The starting design was a helical minibinder of 79 residues, set against an NlpC/P60 domain-containing protein from Candidatus Yanofskybacteria. All structures and binding effects described here were predicted by computation, and none was measured in an experiment.

The target sequence, which may be one domain of the protein: MTIKLLKLKNYLTMISNSAKGENNMFRNLFGLAENQEVDLLDNGGKSCAVFVSAVLYLQKLIKDIHATVESTEKDMLSFGWQEVPELKVGAVIVWERQGGHLHVGFYAGNDKAISNASNSSGVPEVHDATYGGTRKIERIYWHKSLD

The starting binder sequence: QSSMAMLMEMMVNMVKNSKDPKGTLEMIAQMFEQQALIYAEGPDKEKDKEMADFFSYMAQKIKKDGYKALLLELLELQQ

Predicted starting complex, target first:
């Protein structure tokens, strides 16, 4: 039997499934800093970039998983992602800096996004794409292999 | 260190914190099976053969040995 994988459908399906239920996969990443255990993701409080880059990594759309929005964007640009002027389902979106922090997620259509909710549940969730108009989207990325 | 080690560590933590560790492990094994197909049938399949084989191996080990398989492999990846 010969199987051809549907790249876009699998990509969009992984994004949507990541926000079903309480998905704790991206909540914690423990390390040692000066011989003390630390949670680098602050129990989901700093997980937005790890979530997005892990999905991209699993879909072979980025080189590495990253803990920051800046390093995620840098890798994405080197891996063929391009900034585009319009939203489309599955685009990676970067929100404006708020409280000193960028935020990254996926556009899910119908003015909704999926991102790891640092100040809410701490897990990937569906939410309003601009947080009720309180946080605007600054950059929109698309990878042409998803066309 | 490696993105795979980071991913494995997050999966270990997900199992540890799960209300249904057995179901969580089954989901992880299925994800590794899907990853094996993505790497084996992708445009770079000859370069990706080792990763495809690794994912297939991990799926089988998790089905057989559960959480122990995941933890042991994480420790090997960190060395």
């Amino acid at each position: 039997m010969t199987i051809k994988l549907l790249k876009l459908k699998n990509y969009l399906t992984m994004i949507s499934n990541s926000a079903k239920g309480e998905n704790n996969m991206f909540r914690n990443l423990f390390g040692l800093a000066e011989n003390q255990e630390v949670d680098l993701l602050d129990n989901g409080g700093k997980s937005c970039a790890v979530f997005v880059s892990a999905v991209l990594y699993l879909q072979k759309l980025i080189k590495d998983i990253h803990a920051t929005v800046e390093s995620t964007e840098k890798d994405m640009l080197s891996f063929g992602w391009q900034e585009v002027p319009e939203l489309k389902v599955g685009a990676v979106i970067v929100w404006e800096r708020q409280g000193g922090h960028l935020h990254v997620g996926f556009y899910a259509g119908n003015d909704k996004a999926i991102s790891n909710a640092s100040n809410s549940s701490g897990v990937p969730e569906v939410h309003d794409a601009t947080y009720g108009g309180t946080r605007k989207i600054e950059r929109i990325y698309w990878h042409k292999s998803l066309d | 260190q490696s993105s795979m080690a980071m991913l494995m560590e997050m999966m270990v933590n997900m199992v540890k914190n799960s209300k249904d560790p057995k179901g969580t492990l089954e989901m992880i094994a299925q994800m590794f099976e899907q990853q094996a197909l993505i790497y084996a049938e992708g445009p770079d399949k000859e370069k990706d053969k080792e990763m495809a084989d690794f994912f297939s191996y991990m799926a089988q080990k998790i089905k057989k040995d559960g959480y122990k398989a995941l933890l042991l492999e994480l420790l090997e990846l960190q060395q």

The binder's first helix lay along a largely nonpolar surface. Near its beginning, S3 hydrogen bonded to target D64 and the backbone of target I65, and M4 rested on target Y57. Binder M6, L7, E9, M10, M11 and M14 covered a patch that included target M25, F26, L29, V50, L58 and I65, while binder N13 and N17 hydrogen bonded to target N28. From the second helix, Q35 met target L58, I38 touched target L5 and K60, and Y39 also leaned on that lysine. D48, in the third helix, formed a salt bridge with it.

## Step 1: Position 35

Swapping Q to T at position 35 was predicted to be beneficial, and the variant became the best design so far. Like glutamine, threonine lay against target L58 and hydrogen bonded to its backbone. Around it, binder M31 gained contact with target M25, Y39 bonded to the backbone of target Y57, and I38 shifted from target K60 to Q59, while binder L7 left target M25 and L58. The shorter side chain may have let the second helix settle more favorably.

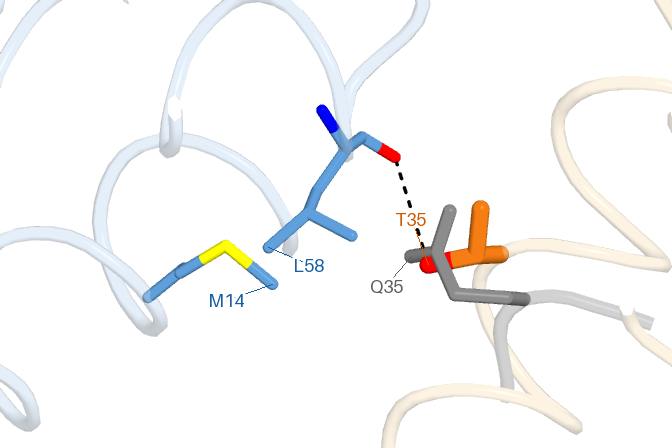
Q to T at position 35 near target M14 and L58, with the old side chain in gray, the new one in orange and target residues in blue. In every panel, a dashed line is a polar contact in that particular model; the discussion ignores those that don't recur across predictions.

## Step 2: Position 6

Predicted binding was much weaker after the swap of M to Q at position 6. Both side chains reached from the first helix to target L29, but a polar amide was probably a poorer partner for leucine than the nonpolar methionine had been.

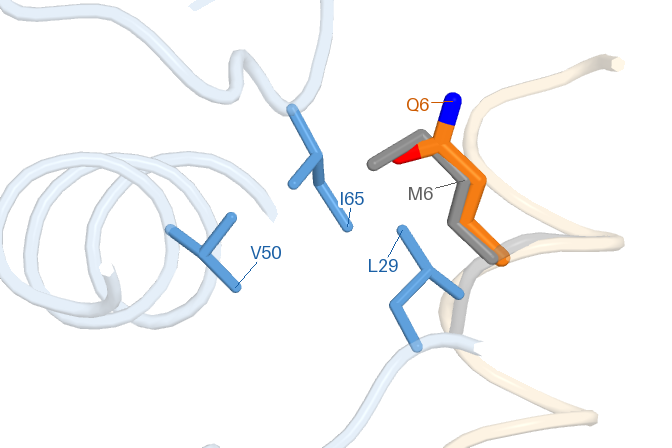
M to Q at position 6, with target L29, V50 and I65.

## Step 3: Position 31

The variant with M to F at position 31 was far inferior by the score. From the second helix, methionine had touched target M14, M25 and L58, whereas phenylalanine retained only target M14. A rigid ring apparently could not follow a surface that the flexible chain had fitted.

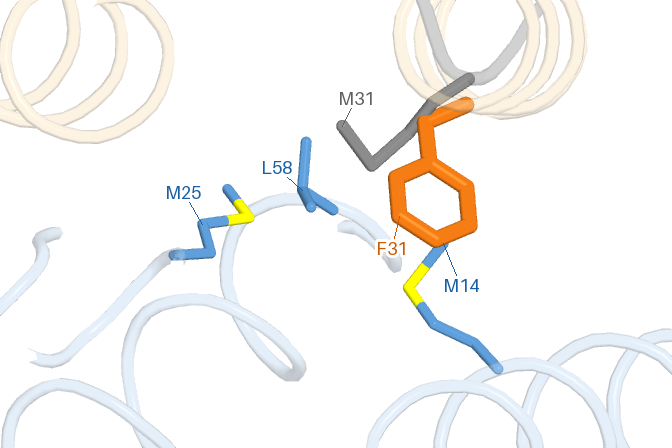
M to F at position 31, with target M14, M25 and L58.

## Step 4: Position 38

Changing I to R at position 38 was predicted to be strongly deleterious. Isoleucine had rested on target L5 and Q59. Arginine lost the leucine, bonded to the glutamine's backbone and brought its positive charge close to target K7. Repulsion may have contributed to the loss, which new contacts from binder L7 to target L58 and binder Q34 to target N10 did not offset.

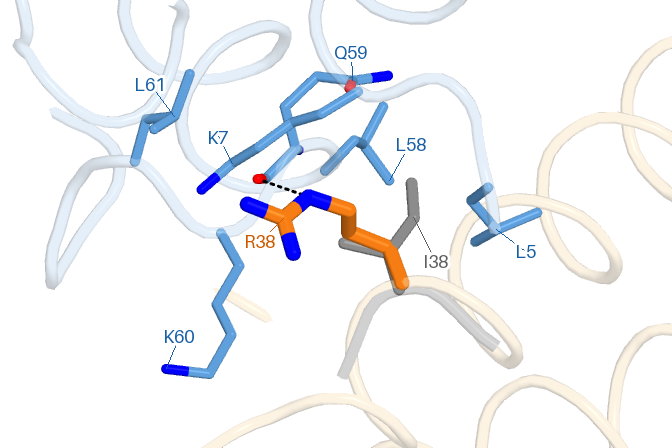
I to R at position 38, with target residues including L5, K7 and Q59.

## Step 5: Position 3

With S to N at position 3, predicted binding became much weaker. Asparagine preserved the hydrogen bonds to target D64 and the I65 backbone, stayed against target Y57 and added packing on D64. These contacts did not explain the loss, although the larger group may have fitted awkwardly.

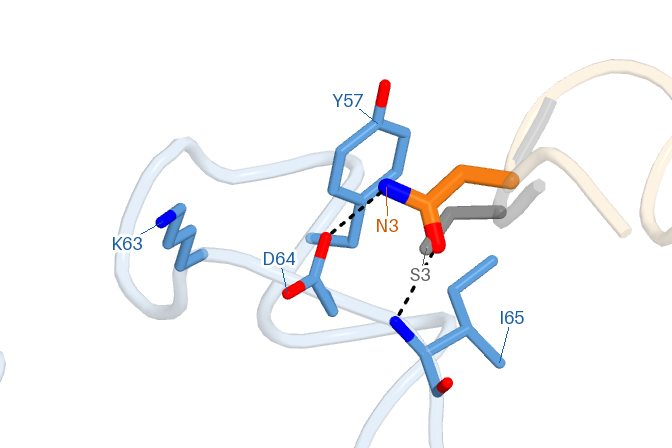
S to N at position 3, with target Y57, K63, D64 and I65.

## Step 6: Position 9

The swap of E to M at position 9 was predicted to be neutral and was not kept. Either residue lay against target L29 from the first helix, so trading a charged chain for a nonpolar one of similar length brought no evident advantage.

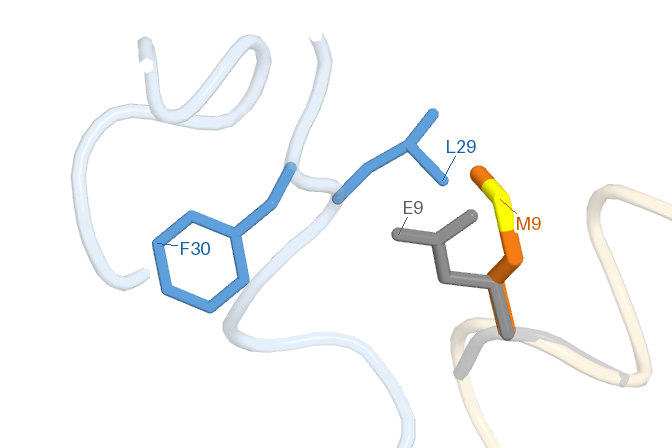
E to M at position 9, with target L29 and F30.

## Step 7: Position 14

Predicted binding was essentially unchanged by M to V at position 14, and methionine stayed. Valine maintained the contact with target M25 and also touched target N24, suggesting that this part of the first helix could accommodate a smaller nonpolar group.

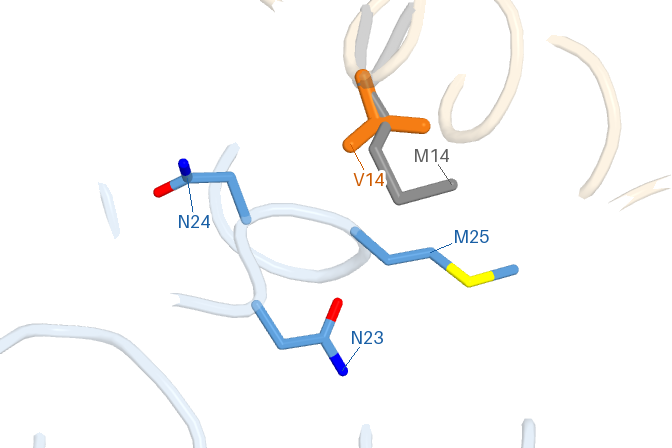
M to V at position 14, with target N23, N24 and M25.

## Step 8: Position 48

Swapping D to L at position 48 gave a design far inferior by the score. The salt bridge to target K60 disappeared, and leucine found no lasting partner on the target. Binder T35 also lost its hydrogen bond to the target L58 backbone, so the charge pair may have helped to hold the neighboring helix in place.

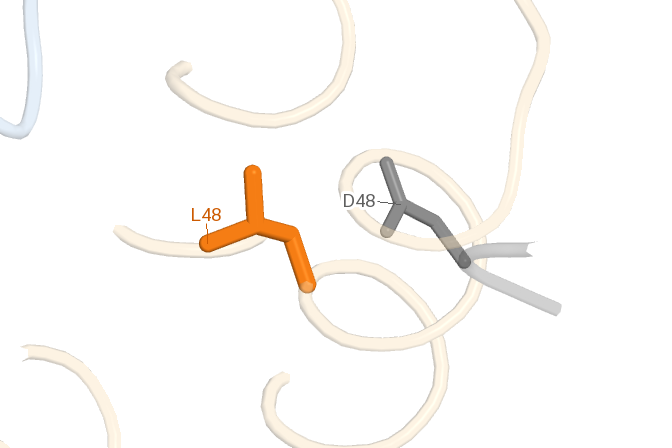
D to L at position 48, with the old binder laid onto the new pose and no target residue near enough to draw.

## Step 9: Position 3

The change of S to P at position 3 was predicted to be highly deleterious. Proline sat against target Y57, D64 and I65, but the hydrogen bonds to D64 and the I65 backbone were gone. It has neither a hydroxyl nor a backbone NH to donate, which plausibly accounted for part of the loss, though asparagine had shown that those bonds alone were insufficient.

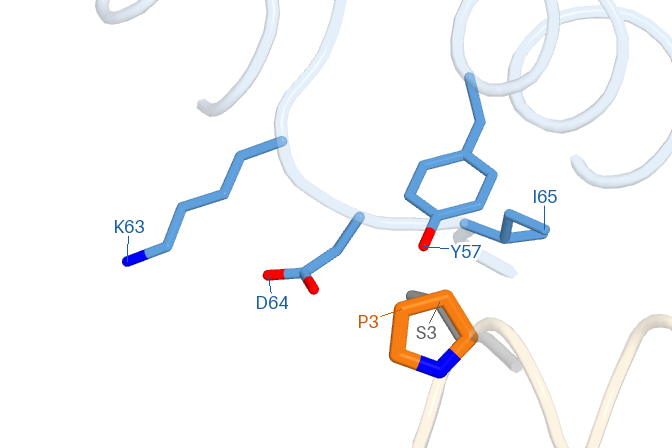
S to P at position 3, with target Y57, K63, D64 and I65.

## Step 10: Position 38

After I to L at position 38, predicted binding was much weaker. Leucine held on to target Q59 but lost target L5, while binder L7 regained target L58. Because the two side chains are uncharged isomers, the result pointed to shape, perhaps isoleucine's branch close to the backbone, which arginine had also lacked.

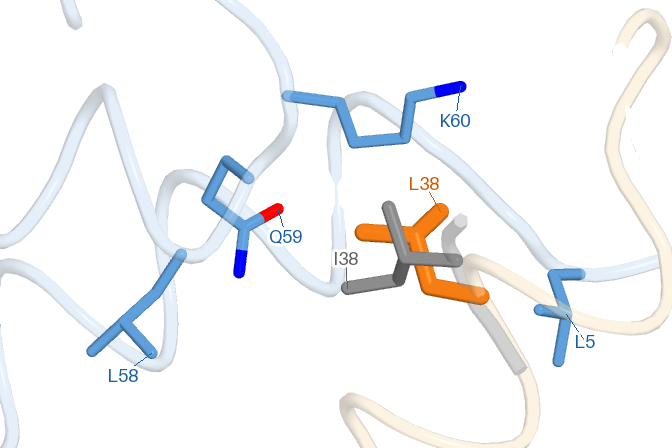
I to L at position 38, with target L5, L58, Q59 and K60.

## Step 11: Position 13

The design carrying N to R at position 13 was far inferior by the score. Arginine lay on target F30 just as asparagine had, leaving no clear explanation in the contacts. A long, charged chain may simply have suited this edge of the site less well than a compact amide.

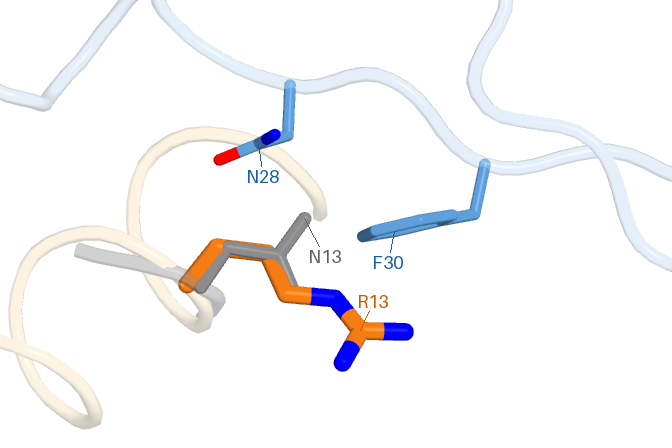
N to R at position 13, with target N28 and F30.

## Step 12: Position 37

Swapping L to E at position 37 was predicted to be deleterious, though less severely than the preceding swap. Both residues only grazed target L5 from the second helix. The cause was therefore unclear and may have lain within the binder itself.

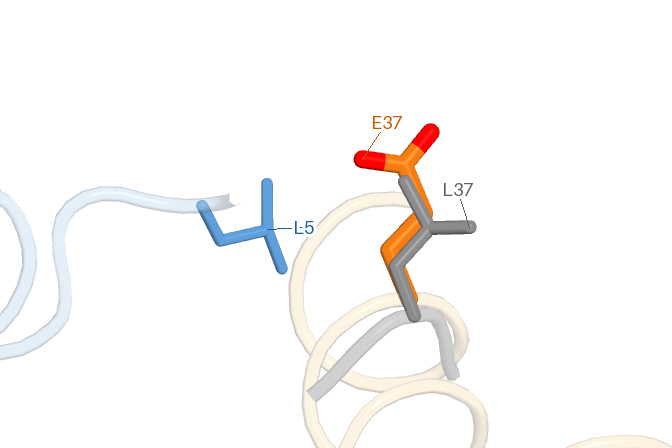
L to E at position 37, with target L5.

## Step 13: Position 10

The swap of M to R at position 10 was far inferior by the score, and the complex could not be modelled with confidence. Methionine had reached from the first helix to target F26 and V50. Burying a charge among such nonpolar groups would be expected to be costly, but where arginine actually lay remained uncertain.

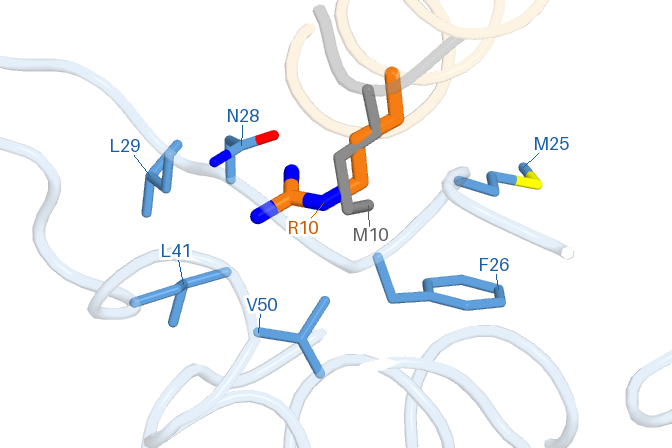
M to R at position 10, with target residues including F26, L29, L41 and V50.

## Step 14: Position 11

Predicted binding was stronger with M to L at position 11, which joined T35 in the best design so far. Leucine kept the contact with target M25, while binder L7 lost its contact with target I65. The contacts offered no obvious reason for the gain, but leucine favors helices and, being less flexible than methionine, may have given up less freedom on packing.

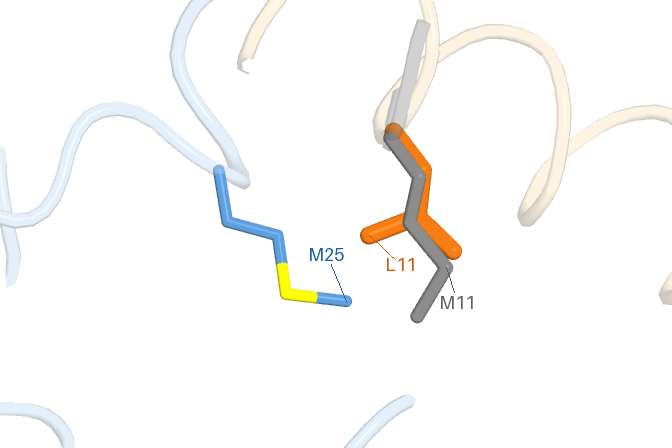
M to L at position 11, with target M25.

## Step 15: Position 38

Changing I to A at position 38 made predicted binding much weaker. Isoleucine had packed against target Q59, whereas alanine only brushed target L5, L58 and Q59. A new contact between binder L37 and target L5 did not compensate. Together with arginine and leucine, this suggested that the site needed both the bulk and the shape of isoleucine.

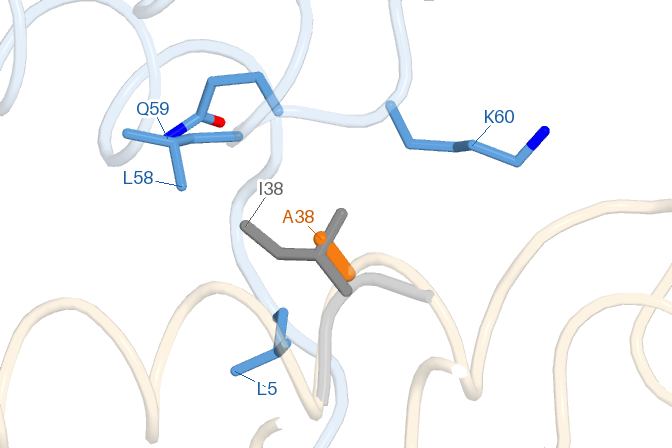
I to A at position 38, with target L5, L58, Q59 and K60.

## Step 16: Position 9

The variant with E to G at position 9 was superior by the score and became the best design so far. Glutamate had lain on target L29, while glycine made only glancing contact with target N28 and L29. However, binder M10 now reached target L29 and L41, and binder N13 bonded to the backbone of target N28. Since methionine at position 9 had been neutral, the gain probably came from removing bulk more than charge. The extra room may have outweighed glycine's usual cost to a helix.

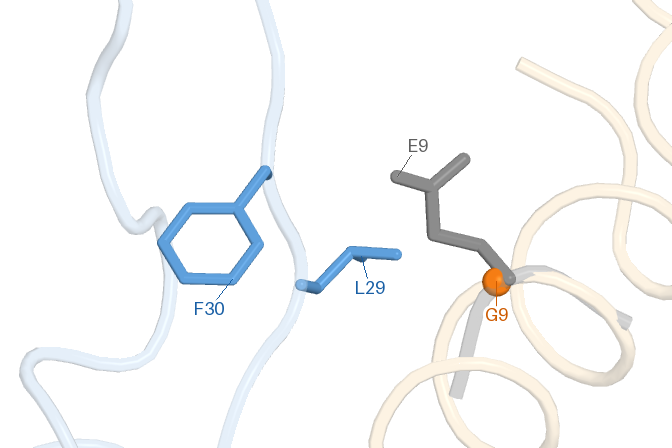
E to G at position 9, with target L29 and F30.

## Step 17: Position 60

Swapping Q to E at position 60 was predicted to be neutral and was not carried forward. Neither residue engaged the target steadily from this point in the third helix, consistent with the added charge having little effect.

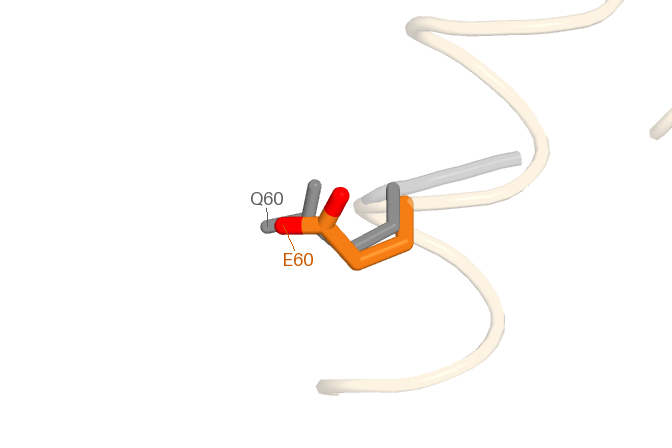
Q to E at position 60, with no target residue near enough to draw.

## Step 18: Position 3

When S to P at position 3 was repeated on the design now carrying G9 and L11, predicted binding was again much weaker. Proline preserved the packing on target Y57, D64 and I65 but lost the hydrogen bonds to the latter two. The preference for serine had thus survived the changes further along the helix.

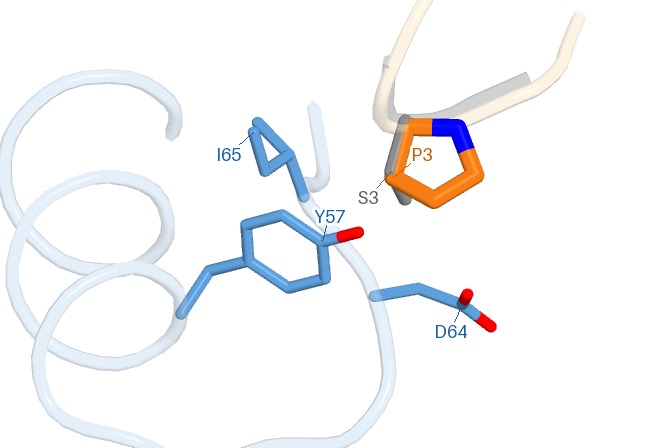
S to P at position 3, with target Y57, D64 and I65.

## Step 19: Position 31

The swap of M to H at position 31 was predicted to be strongly deleterious. Histidine gave up methionine's contacts with target M25 and L58 and scarcely reached target M14. Elsewhere, binder M10 lost target L41 and binder L37 gained target L5. As with phenylalanine, a ring seemed unable to stand in for a flexible nonpolar chain.

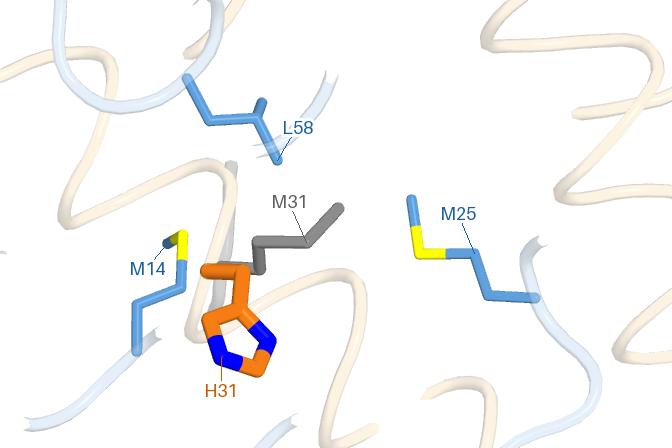
M to H at position 31, with target M14, M25 and L58.

## The resulting design and the target's preferences

The best design overall combined Q to T at position 35, M to L at position 11 and E to G at position 9. It was far superior to the start by the score, and its interface was predicted with confidence.

Its sequence: QSSMAMLMGMLVNMVKNSKDPKGTLEMIAQMFEQTALIYAEGPDKEKDKEMADFFSYMAQKIKKDGYKALLLELLELQQ

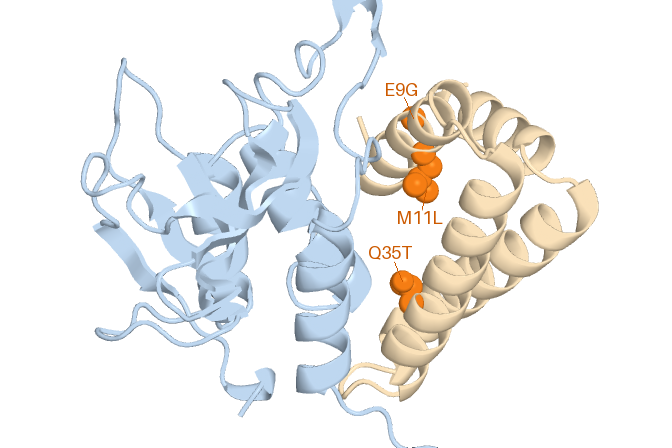
The whole final complex, with the target in pale blue, the binder in pale orange and side chains that differ from the start as orange spheres.

The predictions favored a nonpolar center, with binder M6 on target L29 and I65, binder M10 among target F26, L29, L41 and V50, binder L11 on target M25, and binder M31 spanning target M25 and L58. Glycine at position 9 appeared to give its neighbors room, position 14 accepted methionine or valine, and isoleucine was the best residue tried at position 38, beside target Q59.

Around that center, they favored short polar side chains on the binder: S3 for target D64 and the I65 backbone, N13 for the target N28 backbone, T35 for the target L58 backbone, and an acidic D48 for target K60. They disfavored glutamine at binder position 6, arginine at 10, 13 or 38, rings at 31, asparagine or proline at 3, glutamate at 37, and loss of the salt bridge. Nonpolar character alone was not enough, since even an isomer at position 38 greatly weakened predicted binding.